# Mutating a minibinder against flagellar FliJ

The target was the flagellar FliJ protein from Paracoccaceae.

Target sequence: MTRARKLLRLSELASLKADRAKAELAAARTPVDRLSAEIGALRVARLTRAAETPDPIGAAARTAWLRQTDRQLRDLMADLARVRIVMEDKLDAARIEEGRRQVLEKLKNQAS

Starting binder sequence: MKKKKIIKIIEKLIKIKEKKREKYKDDPKFENRVDFLESTYFYLKKNGPSKKALKVIKKNIIKIIKILK

Structure prediction before any mutation:
């Protein structure tokens, strides 16, 4: 097998590895985006509810809702951090594999 | 032990974030990175993080420090 054929084969393998790493990153990004949107929507709802000026009967309901919402936000934010850690790991892997793909593509082209 | 130190660093960075919020209010990268601070704070309060998770957290804290300077 010639050097040019070996480099072509390695470049094809590196492309498959880079594509796989990209697909894994995309899959890991989905729950990050979902939780970020959910947190954002809940923050807007909290701002709206917190700005209300209720009568005395409604004040207790508003306080209870704000407390429950703050608890829900803390739980969602902890979950977001958990899934972001996974996504960041996949992002680092995708960057490494793309770098390897680019080096091998250059070497392949130089050998042609 | 490293968890306790990281939590104290995050608390300090959250305070700096609040002081600089007006300066960066139109920068979406600012909001995304500082939302990481609050989410990581609650994650660490709730969990015993793995060695790999701590490595990712430390790396992102360094990036945030550079942004907030």
């Amino acid at each position: 097998m010639t050097r040019a054929r070996k480099l072509l084969r390695l470049s094809e393998l590196a492309s498959l590895k880079a594509d796989r790493a990209k697909a894994e990153l995309a899959a890991a990004r989905t729950p990050v985006d979902r939780l970020s949107a959910e947190i954002g929507a809940l923050r807007v709802a909290r701002l709206t509810r917190a700005a209300e000026t209720p009568d005395p009967i409604g004040a207790a309901a508003r306080t209870a809702w704000l407390r429950q919402t703050d608890r829900q936000l803390r739980d969602l934010m902890a979950d977001l951090a958990r899934v972001r850690i996974v996504m960041e790991d996949k992002l680092d892997a995708a960057r490494i594999e793309e770098g390897r793909r680019q080096v091998l593509e250059k070497l392949k082209n130089q050998a042609s | 032990m490293k968890k306790k130190k990281i939590i104290k660093i995050i608390e300090k960075l959250i305070k700096i974030k609040e002081k600089k919020r007006e300066k960066y209010k139109d920068d979406p990268k600012f909001e995304n990175r500082v939302d990481f601070l609050e989410s990581t704070y609650f994650y660490l309060k709730k969990n015993g993080p793995s060695k790999k998770a701590l490595k990712v957290i430390k790396k992102n804290i360094i990036k945030i420090i550079k942004i907030l300077k």

All structures and changes in binding described here were predicted by computation, and none was confirmed by measurement.

## Phe36→Val + Phe42→Ser + Ile57→Met

These mutations sharply lowered predicted affinity relative to the starting design, which remained the reference, the best design so far. In the binder's second helix, Phe36 had rested against target Arg84, and Phe42 against target Arg74, Met77 and Ala78. In its third helix, Ile57 had touched target Ile85. The mutant could not be placed reliably on FliJ. Removing the aromatic rings plausibly cost packing surface, but no single mutation could be blamed.

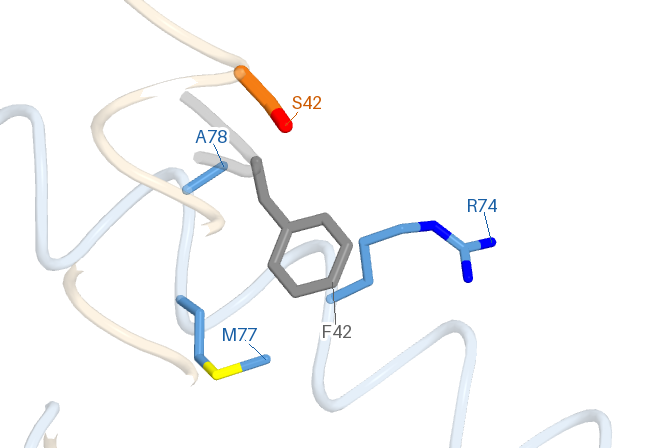
Phe42→Ser, with the old side chain in gray, the new one in orange, and target Arg74, Met77 and Ala78 in blue. Dashes in these pictures mark polar contacts in a single prediction; only those that persist from model to model count as bonds in the text.

## Phe36→Tyr + Phe42→Tyr + Lys59→Arg

Versus the reference, this mutant was predicted to be much the stronger binder, and it became the new reference. Both tyrosines kept the packing partners of the phenylalanines while adding a hydroxyl, a reasonable match for a surface bearing arginines. Binder Lys59 had formed a salt bridge with target Asp92, whereas the broader guanidinium group of Arg59 reached Glu88 as well. Binder Ser39 also lost contact with target Ala81 and gained a hydrogen bond to Arg84. The improvement could be credited only to the combination.

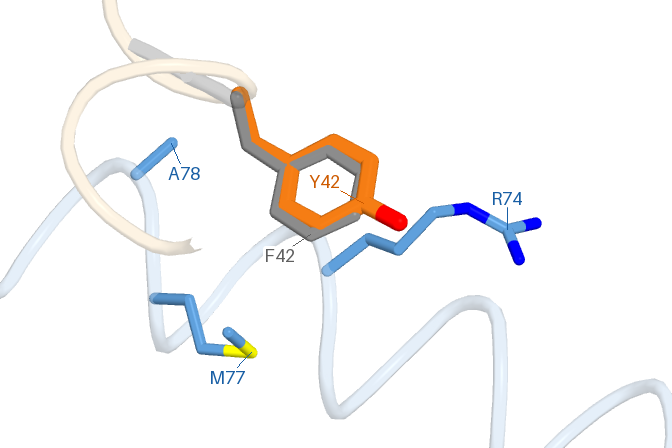
Phe42→Tyr beside target Arg74, Met77 and Ala78.

## Ser39→Tyr + Arg59→Lys

Against the reference, this pair lost heavily on predicted binding and was discarded. The binder's small Ser39 had lain against target Met77 while hydrogen-bonding to Arg84, and its Arg59 had paired with target Glu88 and Asp92. No dependable bound structure emerged. Crowding by the tyrosine and poorer charge pairing by the lysine were both possible causes.

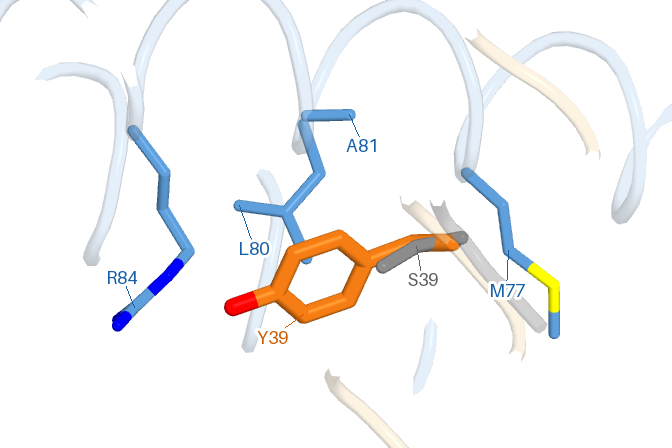
Ser39→Tyr among target Met77, Leu80, Ala81 and Arg84.

## Tyr36→Trp + Tyr43→Met

This mutant was expected to bind FliJ far less avidly than the reference and was not kept. Binder Tyr36 had leaned on target Arg84, while binder Tyr43 had covered target Ala78, Ala81, Arg82 and Ile85. Alanines leave a shallow surface on a helix, which a flat ring may cover better than a flexible methionine. The mutant's position was uncertain, however, and the bulkier tryptophan could also have been responsible.

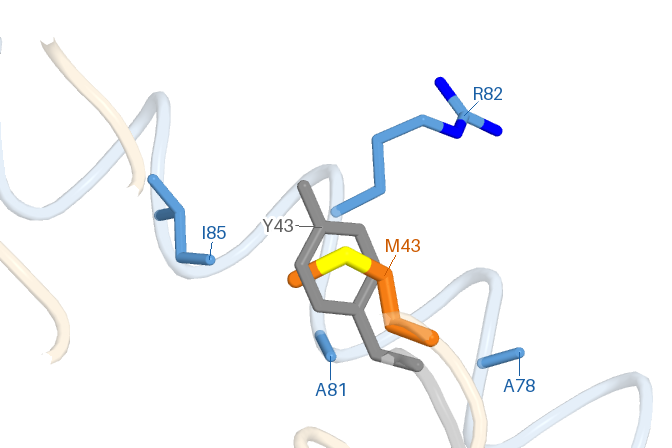
Tyr43→Met beside target Ala78, Ala81, Arg82 and Ile85.

## Glu38→Ser + Ser39→Asn + Tyr42→Leu

Together these mutations caused a large drop in computed affinity, so the reference stood. Serine removed the charge through which binder Glu38 had paired with target Arg43. Asparagine enlarged the side chain facing target Met77 and Arg84, and leucine replaced the ring lying on target Arg74, Met77 and Ala78. The modelled complex was too uncertain to show which change mattered.

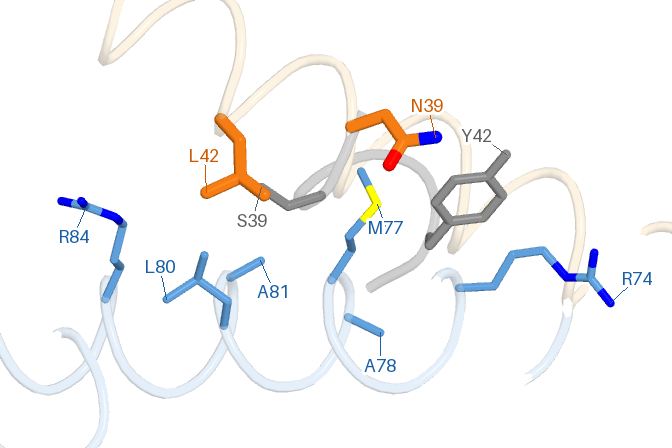
Ser39→Asn + Tyr42→Leu with target Arg74, Met77, Ala78, Leu80, Ala81 and Arg84.

## Ser39→Tyr

Compared with the reference, the Ser39→Tyr mutant was modelled as by far the weaker binder and was rejected. It had no well-defined binding mode even with binder Arg59 intact, so this mutation alone was enough to account for the earlier loss with Ser39→Tyr + Arg59→Lys. The space the serine occupied between target Met77 and Arg84 was probably too narrow for an aromatic ring.

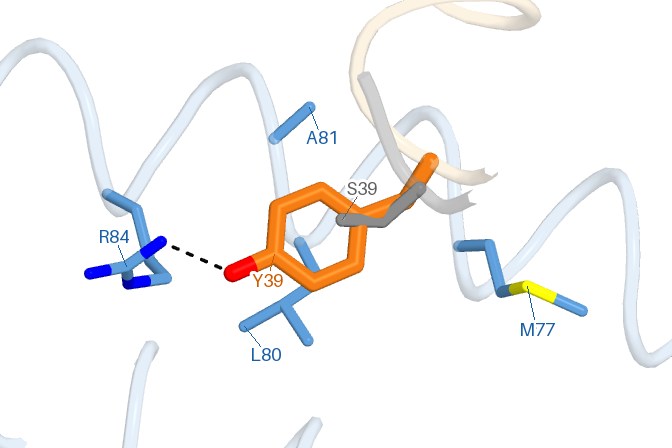
Ser39→Tyr with target Met77, Leu80, Ala81 and Arg84.

## Tyr36→Asn + Glu38→Ile + Lys46→His

On predicted binding, this combination lost to the reference by a wide margin and was dropped. It removed the binder ring lying against target Arg84, the carboxylate paired with target Arg43, and the amine paired with target Asp75. Histidine, shorter than lysine and mostly uncharged at neutral pH, is generally a poor substitute in a salt bridge. No trustworthy complex was obtained, and the effects could not be separated.

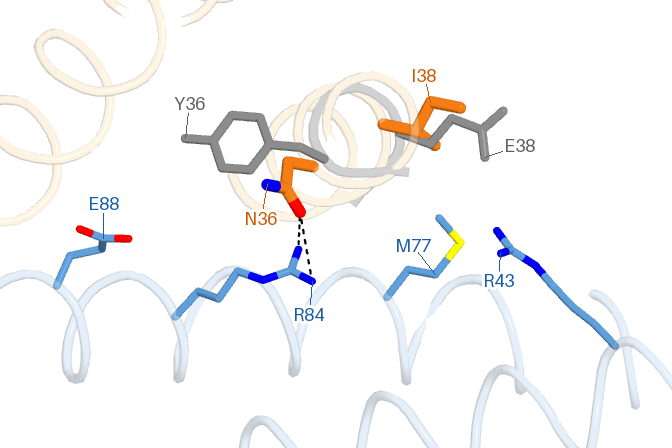
Tyr36→Asn + Glu38→Ile with target Arg43, Met77, Arg84 and Glu88.

## Glu38→His

The Glu38→His mutant was expected to bind about as well as the reference, which was retained. The salt bridge to target Arg43 disappeared, and the histidine only grazed target Met77. Binder Ser39 also lost its hydrogen bond to target Arg84. These polar contacts apparently contributed little here, perhaps because forming them carries the cost of shedding water.

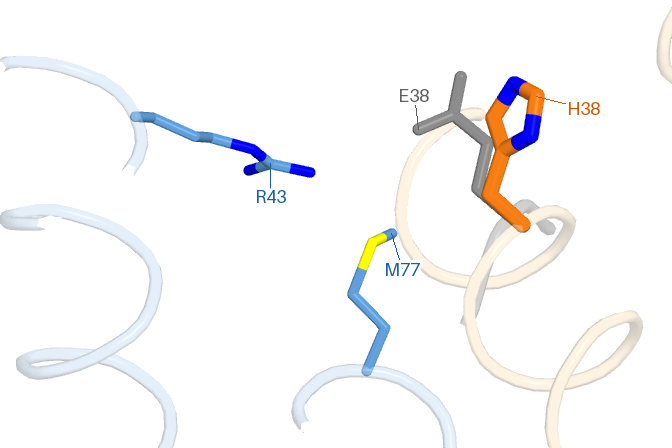
Glu38→His beside target Arg43 and Met77.

## Tyr43→Arg

Tyr43→Arg greatly reduced predicted affinity and was not carried forward. The binder's tyrosine had spanned target Ala78, Ala81, Arg82 and Ile85, and the mutant found no convincing fit. Arginine probably failed both by removing a ring from a largely nonpolar patch and by bringing positive charge near target Arg82. As a lone mutation, it directly identified binder position 43 as sensitive.

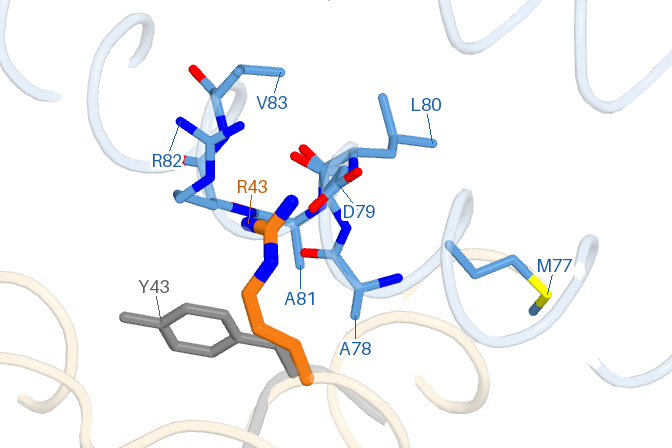
Tyr43→Arg, with the mutant laid onto the earlier design's pose, beside the target stretch from Met77 to Val83.

## Asp35→His + Glu38→Asn + Tyr43→Trp

Versus the reference, this mutant was predicted to be a much weaker binder and was set aside. Binder Asp35 and Glu38 had each formed a salt bridge with target Arg43, and now neither acid remained. Tryptophan kept binder position 43 aromatic but may have been too wide for the patch around target Ala81 and Ile85. With the binding geometry unresolved, either explanation remained open.

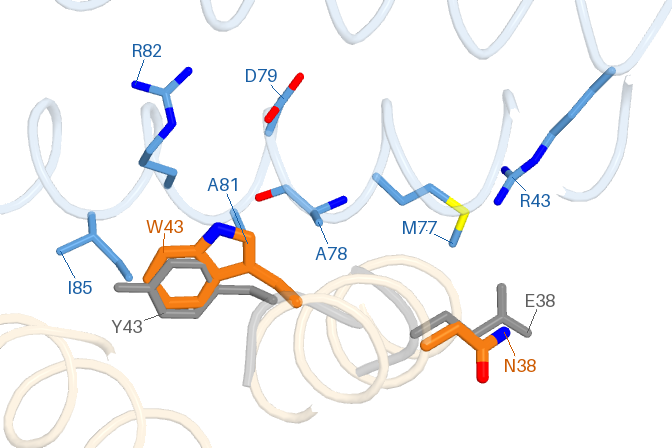
Tyr43→Trp + Glu38→Asn, with the mutant laid onto the earlier design's pose, near target Arg43, Met77, Ala78, Ala81, Arg82 and Ile85.

## Ile14→Lys

Ile14→Lys roughly tied with the reference on computed binding and was not adopted. The position lay in the binder's first helix, where neither side chain made lasting contact with FliJ. That probably explained why even a switch from hydrophobic to charged was tolerated.

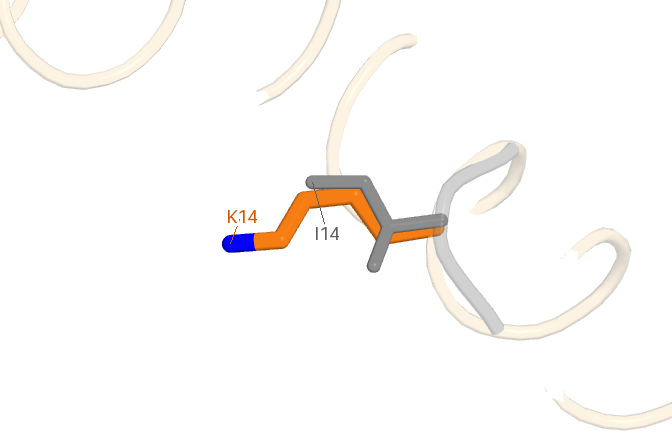
Ile14→Lys, with no target residue close enough to be drawn.

## Ser39→Thr + Tyr42→Phe + Arg59→Lys

This mutant was predicted to bind much less avidly than the reference and was discarded. Binder Thr39 preserved the serine's contact with target Met77 and its hydrogen bond to Arg84. Binder Phe42 still met target Arg74 and Met77, but both it and its neighbour Tyr43 lost touch with target Ala78. Binder Lys59 held target Asp92 but not Glu88. The lost contacts cast more suspicion on the two reversions than on the threonine, although none was tested alone.

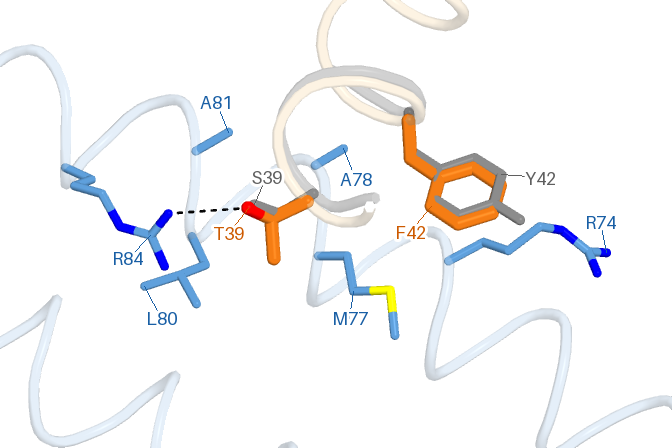
Ser39→Thr + Tyr42→Phe with target Arg74, Met77, Ala78, Leu80, Ala81 and Arg84.

## Asp35→Gln

Asp35→Gln left predicted affinity essentially unchanged, and the reference stayed. The neutral amide gave up the salt bridge to target Arg43 and merely brushed target Ile39 and Leu80. Taken with Glu38→His, this suggested that the binder could spare either acid while the other remained.

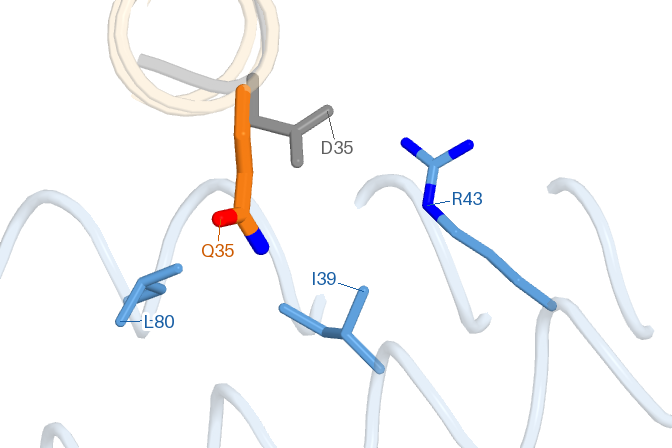
Asp35→Gln beside target Ile39, Arg43 and Leu80.

## Tyr42→Trp

The Tyr42→Trp mutant was modelled as a stronger binder than the reference and replaced it. Tryptophan lay against the same target residues as tyrosine, namely Arg74, Met77 and Ala78, so no new partner explained the gain. Its larger indole ring may have covered the methionine and the long arginine side chain more fully.

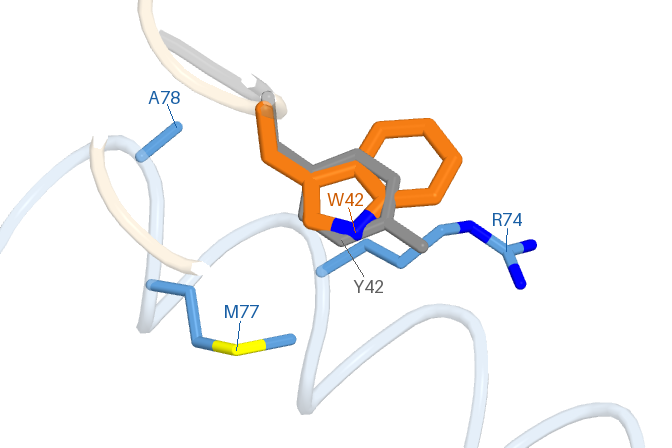
Tyr42→Trp beside target Arg74, Met77 and Ala78.

## Ser39→Thr + Val56→Ile

Against the reference, this pair won on predicted binding, and both mutations were carried forward. Binder Thr39 again maintained the contact with target Met77 and the hydrogen bond to Arg84, adding only a methyl group. In the binder's third helix, Val56 had touched target Glu88, and the longer isoleucine extended to Asp89 as well. Either mutation could have improved the packing. The result also showed that threonine was acceptable at position 39, at least in this setting.

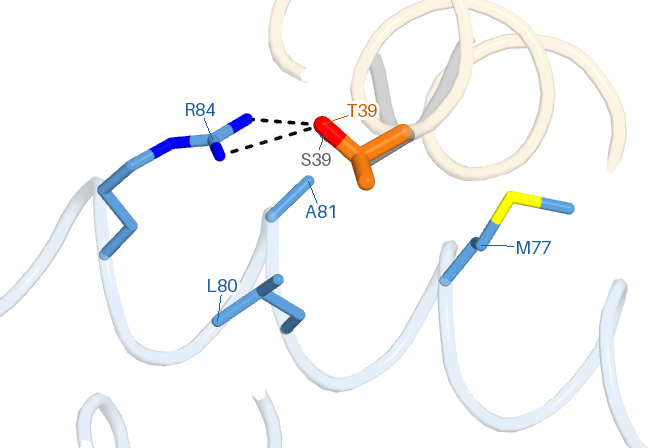
Ser39→Thr among target Met77, Leu80, Ala81 and Arg84.

## Tyr36→Glu + Trp42→His + Asn60→His

This mutant was expected to bind far less avidly than the reference and was rejected. Binder Tyr36 had lain along target Arg84, binder Trp42 had covered the target's Met77 patch, and binder Asn60 had hydrogen-bonded to target Glu88. A glutamate might in principle pair with Arg84, but no credible bound arrangement was found. The loss of broad aromatic surfaces was a plausible cause, though not an isolated one.

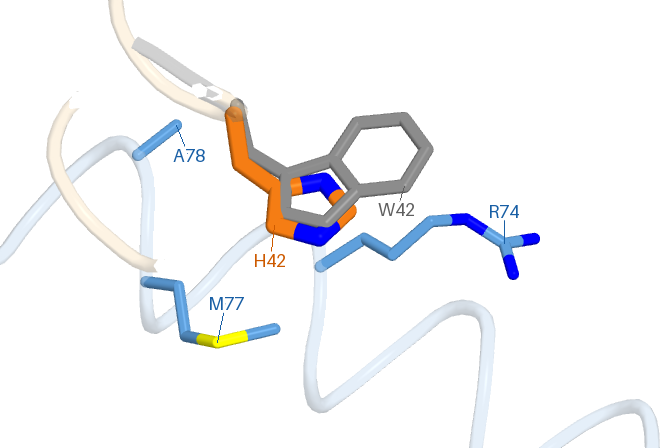
Trp42→His, with the mutant laid onto the earlier design's pose, beside target Arg74, Met77 and Ala78.

## Trp42→Tyr + Asn60→Gly + Leu68→Ile

These mutations kept computed affinity about level, and the reference was retained. Binder Tyr42 met the same target residues as tryptophan, while binder Gly60 lost the hydrogen bond to target Glu88. Position 68, in a binder loop, had no persistent target contact before or after. Binder Lys46 also ceased to pack against target Arg74 and Asp75. Given tryptophan's earlier advantage, the contacts did not explain the tie.

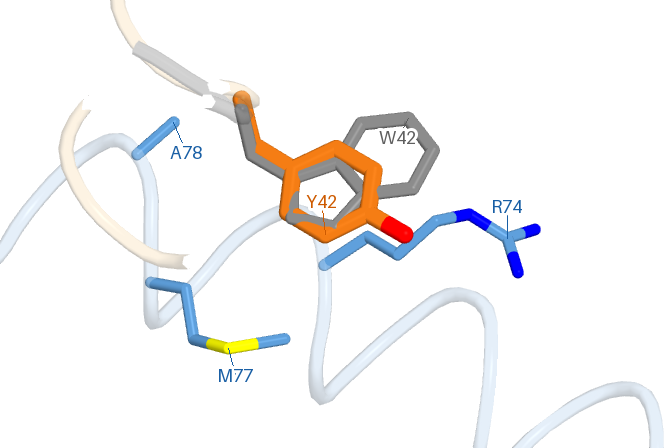
Trp42→Tyr beside target Arg74, Met77 and Ala78.

## Thr40→Leu

Versus the reference, the Thr40→Leu mutant was predicted to be the weaker binder and was not kept. Thr40, in the binder's second helix, had hydrogen-bonded to target Arg84, whereas leucine only skimmed target Ala81. Binder Thr39 lost its own bond to Arg84 too. Packing shifted, as binder Tyr36 reached target Ala81 and binder Ile56 met target Ile85, which binder Ala53 no longer touched. The new nonpolar contacts apparently did not repay the loss of hydroxyl partners for the arginine.

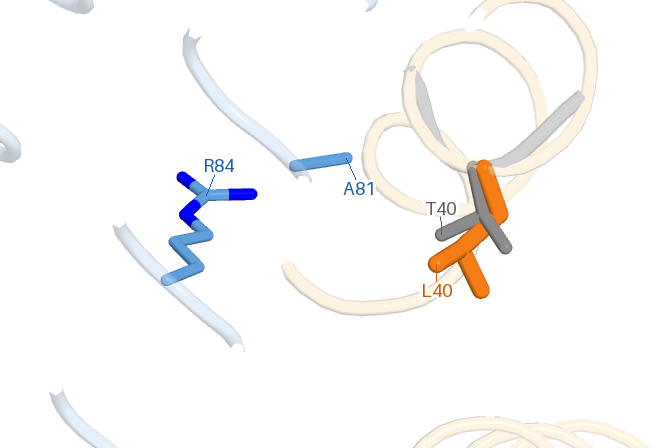
Thr40→Leu beside target Ala81 and Arg84.

## The final design

The best design overall was the reference established by Ser39→Thr + Val56→Ile. It differed from the start by Phe36→Tyr + Ser39→Thr + Phe42→Trp + Val56→Ile + Lys59→Arg. It was predicted to bind far better than the starting design, and its interface was modelled with confidence.

Final binder sequence: MKKKKIIKIIEKLIKIKEKKREKYKDDPKFENRVDYLETTYWYLKKNGPSKKALKIIKRNIIKIIKILK

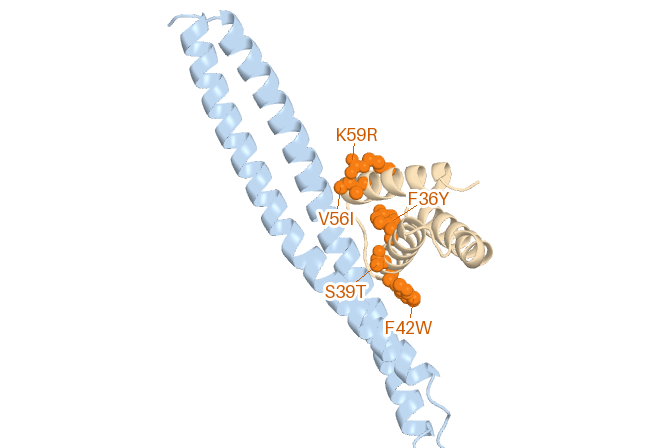
The whole final complex, with the target in pale blue, the binder in pale orange, and the side chains that differ from the start as orange spheres.

## What FliJ wants from a binder

The predictions favored aromatic rings on the binder's second helix, laid along the target helix from Arg74 to Ile85. Tyrosine suited binder position 43, over target Ala81, Arg82 and Ile85, and every mutant that replaced it fared far worse. Binder position 42, against target Arg74, Met77 and Ala78, favored a large ring, with tryptophan ahead of tyrosine in the direct comparison. Tyrosine served at binder position 36, against target Arg84, although that position was never varied alone.

Between the rings, the predictions favored small hydroxyl-bearing side chains able to hydrogen-bond to target Arg84: serine or threonine at binder position 39, and threonine at 40. On the binder's third helix, the best design placed Arg59 opposite target Glu88 and Asp92, and Ile56 against target Glu88 and Asp89, each supported only in combination with other mutations. Binder Lys46 and Lys52 paired with target Asp75 and Asp89, respectively, but their individual worth was untested.

The clearest changes to avoid were tyrosine at binder position 39, arginine at 43 and, less severely, leucine at 40. Combinations that put small or aliphatic residues at 36 or 42 were also strongly disfavored. Predicted binding was more forgiving at binder position 14, away from the interface, and at Asp35 or Glu38 when only one was changed.